# Fitting a Minibinder to a GrpB-like Nucleotidyltransferase

The surface this binder covers combines a proline-rich loop, a tryptophan on a neighbouring strand, and short helical stretches bearing both nonpolar and charged side chains. It belongs to a GrpB-like predicted nucleotidyltransferase (UPF0157 family) from Actinomycetes. Every structure and binding outcome here is computed, and nothing has been measured.

Target sequence: MTRGDRIVVVDHSPHWAGSFESARSLVEPILEDQLVRAVEHIGSTSVPGLPAKPIIDMLAVVTSYEAAGSTLPALRDVGWVAAPEPGDVEQRKWSWCSPSVAYRTHHLHVVEKSSEAWPTWLAFRDHLRTNAEDRETYAAIKRRLSAADDEDRTAYRAGKSPFIASVLDGIASES

The starting binder, a helical protein of 81 residues: QKIIKEMRLTFEAAEKFPNLEDALEYLLNYAISLADETDDEEAEEFVEFFEFAIELYKKGKLSREILERKFEKFMEKLESR

Folding the sequences together gives this model.
């Protein structure tokens, strides 16, 4: 990664929702026969008022990992590139980004309907959308972590995990 | 070895791509991502392997059959260590 590899947490931008919608309008037609639901805005940029790295995370839930794999290369025509991550194949997940691996503004996460992970991503987002206290706690955690080390992405993710797990445990207890 | 097993699975996934260029791009980008996240020597060897495969492709010297044979031979060497 180049200049863009530093972990920069910025105040929430009201333009992030529009950036998501613009990208969704190009991605959905390519996948529409395979989608089980509308493409979702996930991650911290999907939560109004939450400081975040300015990267739009997008979730596509599909019926077939294999069929999606044959279709996804068409995303190159609308400015996406394959950005596979370790563990993707075992999770039956495709990872794409835009406009380039070096300067990402968008991530697309394509998962099978039967995957257990994506419902928890939505639950976490929805919780933070309505819980200001946890939203502010999470914001403070992210600012502290990025201020402490703006180059170690693995440590940044690991530092957030206890909070994320605590929130998800609380959500599960409420049902 | 978890990395070696994952690379075999990733190669199989790339076989589903409609054309060889897209498969090679996917495989190289996976290898680069793996090398960025780990210090394992195999990750750098994967990058070198797919960079060379792309060179052969650009010269018109790579087919899916040739890629499969080269990949299997490469993986057998890694698995024997």
């Amino acid at each position: 990664m180049t200049r863009g590899d530093r972990i920069v947490v910025v105040d929430h931008s009201p333009h992030w929702a529009g950036s998501f919608e613009s990208a969704r309008s190009l991605v959905e037609p390519i996948l529409e026969d395979q989608l089980v639901r509308a493409v979702e805005h996930i991650g911290s940029t999907s939560v109004p008022g939450l400081p975040a790295k300015p990267i739009i995370d997008m979730l596509a839930v599909v019926t077939s990992y294999e069929a999606a794999g044959s279709t996804l290369p068409a995303l190159r025509d609308v400015g996406w590139v394959a950005a596979p991550e370790p563990g993707d194949v075992e999770q039956r997940k495709w990872s794409w980004c835009s406009p380039s691996v070096a300067y990402r503004t968008h991530h697309l996460h394509v998962v099978e309907k039967s995957s257990e992970a994506w419902p928890t991503w939505l639950a976490f987002r929805d919780h933070l959308r309505t819980n200001a206290e946890d939203r502010e706690t999470y914001a403070a955690i992210k600012r502290r972590l990025s201020a402490a080390d703006d180059e170690d992405r693995t440590a940044y993710r690991a530092g957030k995990s206890p909070f994320i797990a605590s929130v998800l445990d609380g959500i599960a207890s409420e049902s | 070895q978890k990395i070696i097993k994952e690379m075999r699975l990733t190669f199989e996934a790339a076989e589903k791509f409609p054309n060889l260029e897209d498969a090679l791009e996917y495989l190289l980008n996976y290898a680069i991502s793996l090398a960025d996240e780990t210090d394992d020597e195999e990750a750098e060897e994967f990058v070198e392997f797919f960079e060379f495969a792309i060179e052969l492709y650009k010269k018109g010297k790579l087919s899916r059959e040739i890629l499969e044979r080269k990949f299997e031979k490469f993986m057998e060497k890694l698995e024997s260590r």

Each design alters the parent, meaning the best design so far.

## 1. Y26M

Q: Tyr26, on binder helix 2, rests against target Pro84 and Trp94. What happens with Y26M?

A: Computed binding drops sharply. Met26 keeps both partners and adds target Ala82, but binder Glu6 and Lys16 lose their hydrogen bonds to the target. A flexible chain probably cannot brace against proline and tryptophan as a flat ring does.

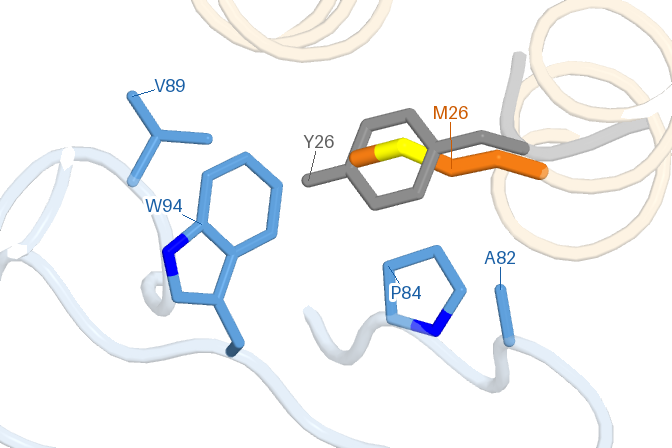
Y26M, with the old side chain in gray, the new one in orange, and target Ala82, Pro84, Val89 and Trp94 in blue. The close-ups each come from a single predicted structure, whose polar contacts are dashed; some don't hold up in repeat predictions, and the text doesn't count them.

## 2. T10V/E25W/Y26L

Q: Binder Thr10 touches target Val89, Glu25 forms a salt bridge with target Arg76, and Tyr26 meets target Pro84 and Trp94. How does T10V/E25W/Y26L fare?

A: It is predicted to bind far worse. Val10 keeps its contact, but Trp25 finds no steady partner and Leu26 retains only target Pro84. Both the lost salt bridge and the lost ring may contribute.

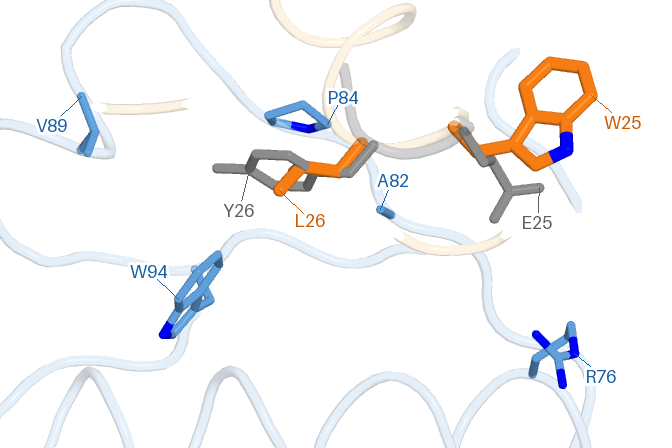
Y26L and E25W beside target Arg76, Pro84 and Trp94.

## 3. S33F

Q: Ser33, on binder helix 2, only grazes target Pro84, Glu85 and Pro86. What does S33F do?

A: Computed binding goes down. Phe33 lies against target Glu85 and Pro86, yet binder Phe17 leaves target Pro73 and binder Asn29 leaves target Pro84. The added bulk may shift the binder, trading established contacts for new ones.

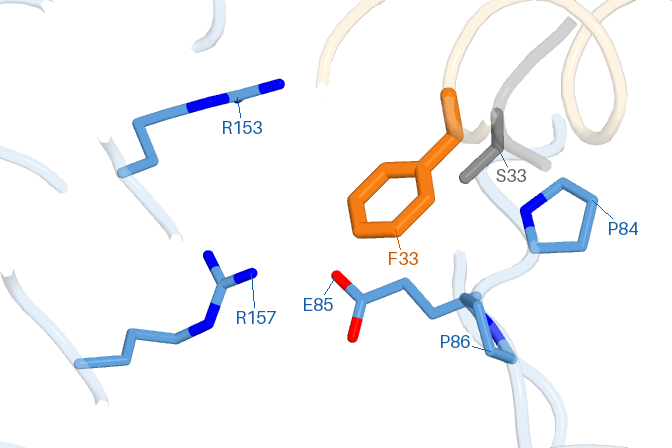
S33F near target Pro84, Glu85 and Pro86.

## 4. T10F/Y26W/L34F

Q: Binder Thr10 contacts target Val89, Tyr26 contacts target Pro84 and Trp94, and Leu34 contacts target Pro86. What if T10F/Y26W/L34F enlarges all three?

A: The design is predicted to bind worse. Each ring keeps the old partners, and Phe10 and Trp26 reach further. However, binder Leu9 loses target Val89 and binder Ala13 loses target Trp94, suggesting that the rings together crowd helix 1.

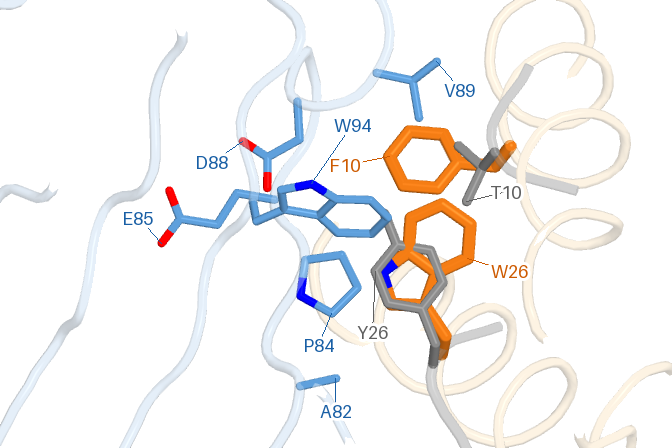
Y26W and T10F among target Pro84, Val89 and Trp94.

## 5. E6L/E25D/E37L

Q: Binder Glu6 hydrogen-bonds to the backbone of target Gly87 and, like Glu37, touches target Pro86, while Glu25 pairs with target Arg76. Where does E6L/E25D/E37L lead?

A: Computed binding falls steeply, and the binder cannot be placed reliably. Leucine's side chain cannot hydrogen-bond and aspartate has less reach than glutamate, but the cause remains uncertain.

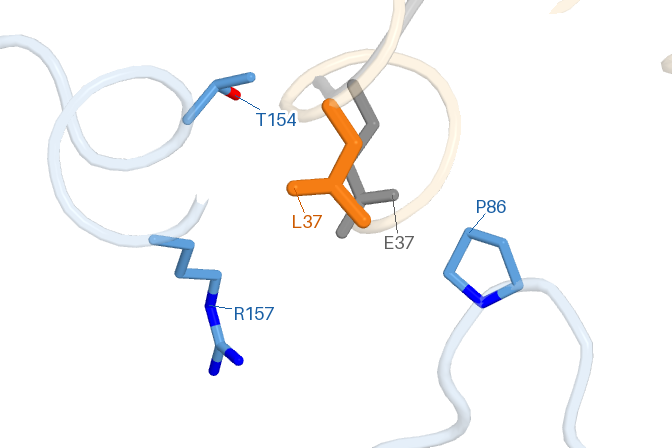
E37L with target Pro86, Thr154 and Arg157.

## 6. E6Q/K16E/S33L

Q: Binder Glu6 meets target Pro86 and Gly87, the Lys16 backbone hydrogen-bonds to target Ser70, and Ser33 skims the target's proline-rich loop. What follows from E6Q/K16E/S33L?

A: This design is predicted to bind much worse, with no dependable arrangement of the complex. Possible causes include bulk at position 33 and a charge reversal at position 16 facing a rather acidic surface.

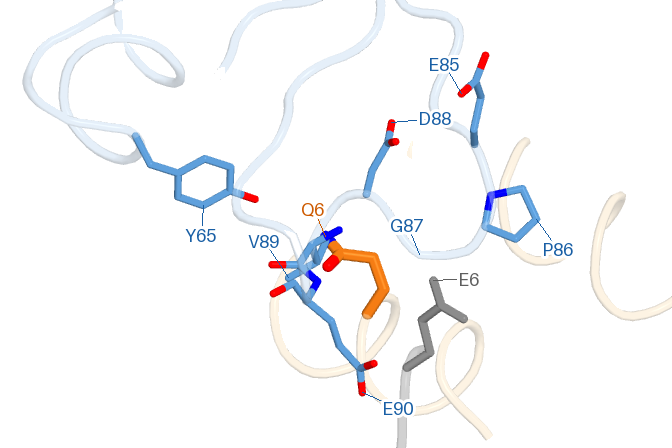
E6Q, overlaid on the parent's pose, near target Pro86, Gly87 and Glu90.

## 7. Y26E

Q: Binder Tyr26 lies on target Pro84 and Trp94. How does the interface respond to Y26E?

A: Computed binding goes far down, and no clear binding position emerges. Glutamate removes the ring and would put a charge against nonpolar groups, where shedding its water is probably costly.

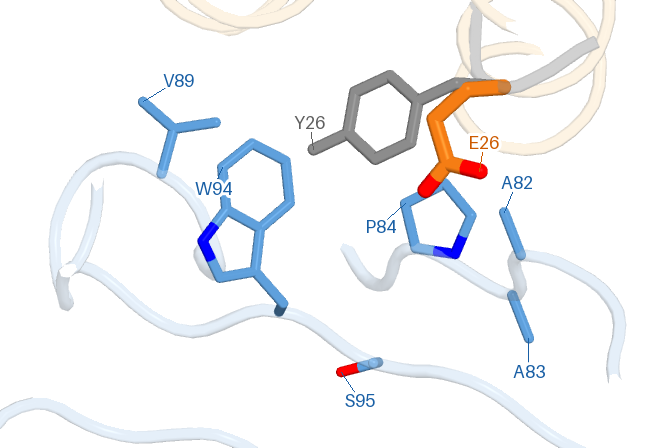
Y26E, overlaid on the parent's pose, beside target Ala82, Pro84 and Trp94.

## 8. K5Y/Y26V/S33Y

Q: Binder Lys5 hardly reaches target Glu90, Tyr26 sits on target Pro84 and Trp94, and Ser33 brushes the target loop. What comes of K5Y/Y26V/S33Y?

A: The combination is predicted to bind far worse. Tyr5 hydrogen-bonds to target Glu90 and Tyr33 meets target Pro86, but Val26 touches only target Ala82. The new contacts apparently cannot replace the central ring, and bulk at position 33 may add to the cost.

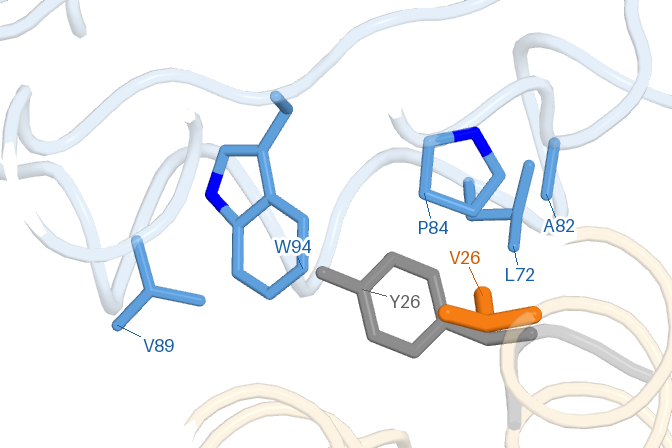
Y26V with target Ala82, Pro84 and Trp94.

## 9. E6D/F17I/Y30F

Q: Binder Glu6 engages target Pro86 and Gly87, loop residue Phe17 touches target Pro73 and Trp94, and Tyr30 covers target Pro84 and Glu85. What does E6D/F17I/Y30F do?

A: Computed binding stays about level, so the starting design remains the parent. Asp6 loses the old contacts and sits near the like charge of target Glu90. Ile17 meets target Leu72 and Trp94, while Phe30 extends to target Pro86. Nonpolar packing may offset the losses, or each substitution may matter little.

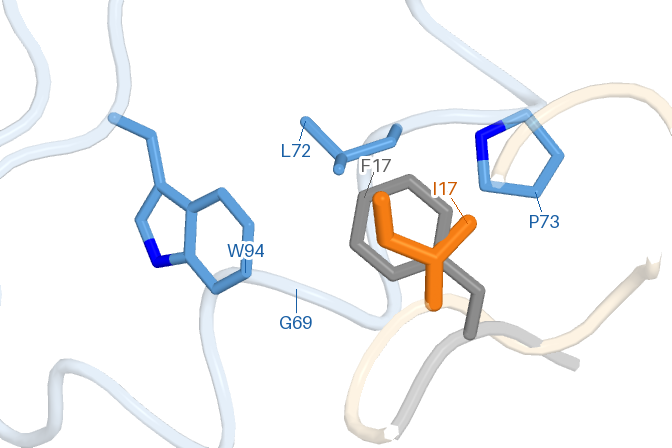
F17I amid target Gly69, Leu72, Pro73 and Trp94.

## 10. E68R

Q: Glu68, on binder helix 4, makes no lasting contact with the target. What is the effect of E68R?

A: Computed binding goes up, and this design becomes the parent. Arg68 has no steady target partner either, so contacts do not explain the gain. Making an acidic binder less negative might ease repulsion within it or from the target.

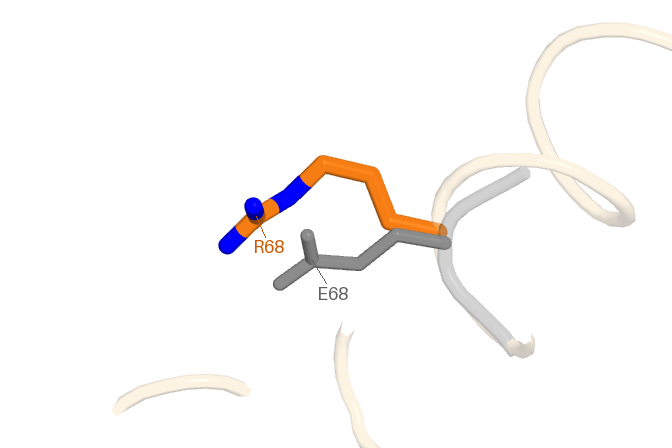
E68R, with no target residue close enough to show.

## 11. A13F

Q: Ala13, on binder helix 1, sits against target Trp94. How does A13F compare?

A: It is predicted to bind worse than the parent. Phe13 reaches target Tyr65, Val89 and Trp94, but binder Phe17 loses target Gly69 and Pro73, and binder Pro18 loses target Ser70. The ring seems to wedge the binder's loop away.

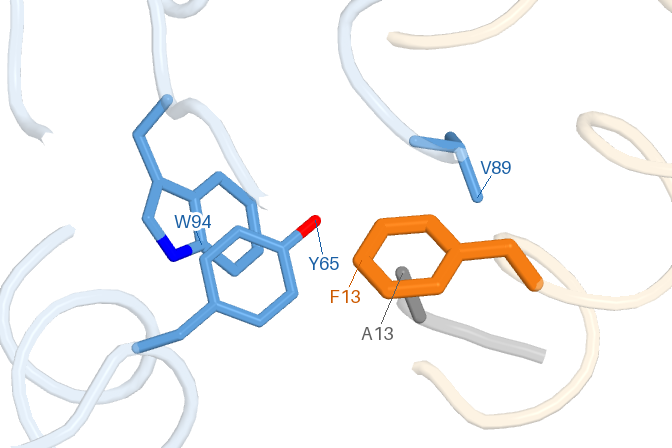
A13F facing target Tyr65, Val89 and Trp94.

## 12. E42P

Q: Glu42, on binder helix 3, has no regular partner on the target. What does E42P bring?

A: The design is predicted to bind better, and E42P joins E68R in the parent. Pro42 also lacks steady target contacts, so the interface offers no explanation. Proline restricts the backbone and may steady the beginning of this helix.

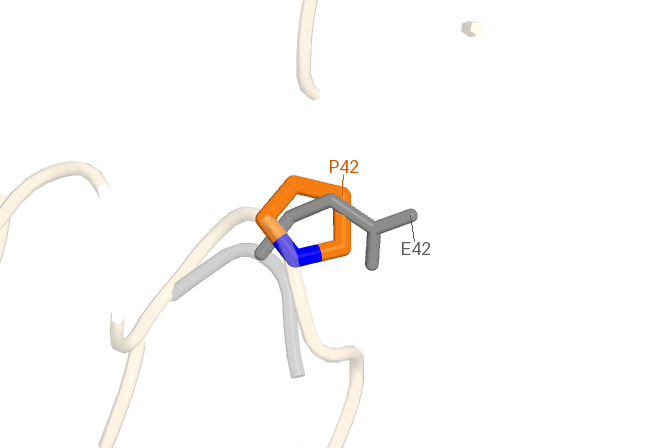
E42P, with no target residue near enough to appear.

## 13. E6L/A13Y/Y26T

Q: Binder Glu6 contacts target Pro86 and Gly87, Ala13 touches target Trp94, and Tyr26 now spans target Ala82, Pro84 and Trp94. What about E6L/A13Y/Y26T?

A: Computed binding plunges, leaving no trustworthy placement. Crowding at position 13 and the missing ring at position 26 would fit earlier designs, though neither can be separated from the substitution at position 6.

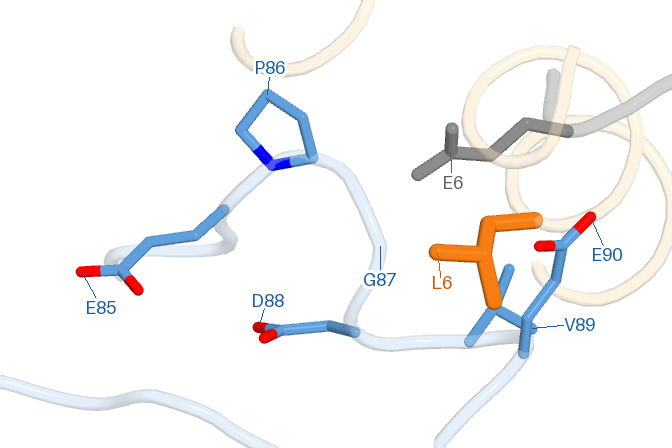
E6L, overlaid on the parent's pose, beside target Pro86, Gly87 and Val89.

## 14. L9R

Q: Leu9, on binder helix 1, leans on target Val89. What happens with L9R?

A: Computed binding is essentially unchanged, and the parent stays. Arg9 keeps that contact and adds a salt bridge to target Glu90. The pairing may only repay the cost of displacing water and ordering a long side chain.

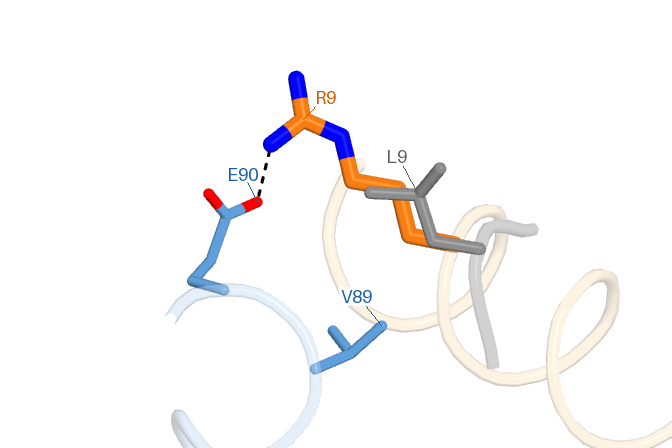
L9R next to target Val89 and Glu90.

## 15. L9R/K16L/S33A

Q: In the parent, binder Leu9 touches target Val89, Lys16 just brushes target Ser70, and Ser33 hydrogen-bonds to the backbone of target Pro84. How does L9R/K16L/S33A fare?

A: Computed binding rises, and all three substitutions are kept. Arg9 lies along target Val89 and Glu90, hydrogen-bonding to the former's backbone and forming a salt bridge with the latter. Leu16 settles against target Glu66 and Trp94, while Ala33 gives up the hydrogen bond and only grazes the loop. Since L9R alone changes little, the gain probably involves K16L, S33A or their interplay with Arg9.

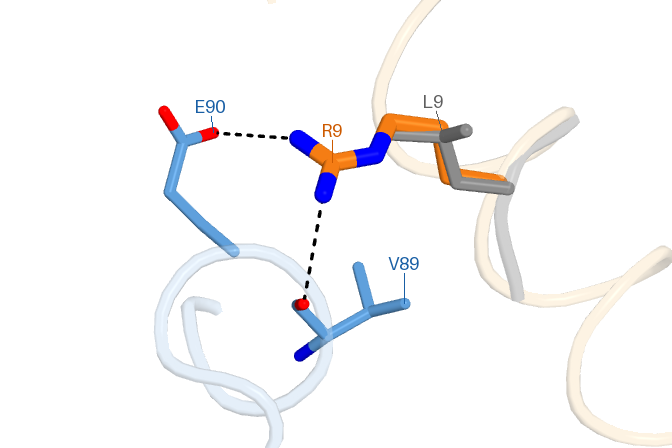
L9R in the combined design, with target Val89 and Glu90.

## What the target wants from a binder

The best design overall is design 15, which carries L9R/K16L/S33A/E42P/E68R and is predicted to bind far better than the start, with a confidently modelled interface.

Its sequence: QKIIKEMRRTFEAAELFPNLEDALEYLLNYAIALADETDDEPAEEFVEFFEFAIELYKKGKLSREILRRKFEKFMEKLESR

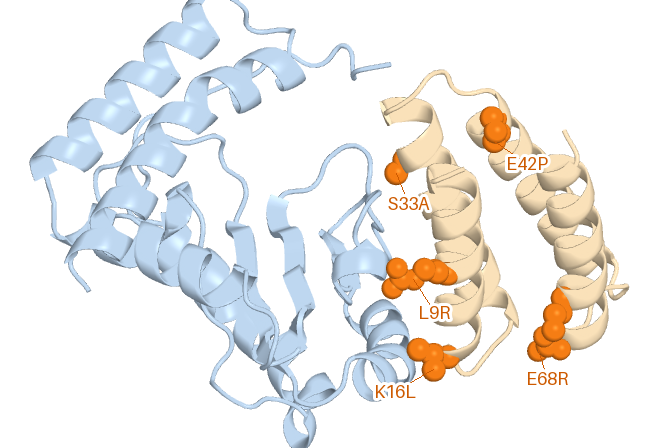
The whole final complex, with the target in pale blue, the binder in pale orange and the side chains that differ from the start as orange spheres.

The predictions favor tyrosine at binder position 26, lying across target Ala82, Pro84 and Trp94. Every design that replaces it lowers computed binding. Around it they favor nonpolar packing: binder Ala13, Leu16 and Phe17 on target Trp94, Tyr30 on target Pro84, and Leu34 and the stem of Glu37 on target Pro86. Isoleucine at 17 and phenylalanine at 30 appear tolerable in the combination tried.

Polar contacts border this patch in the favored design. Binder Asp22 and Glu25 pair with target Arg76, and binder Arg9 with target Glu90, while binder Glu6 and Asn29 hydrogen-bond to the target backbone at Gly87 and Ala82. None is shown to be essential by itself. Away from the interface, binder Pro42 and Arg68 each raise computed binding.

The predictions also favor keeping binder positions 13 and 33 small. Large rings there are best avoided, because in the models they gain contacts of their own while other residues lose theirs.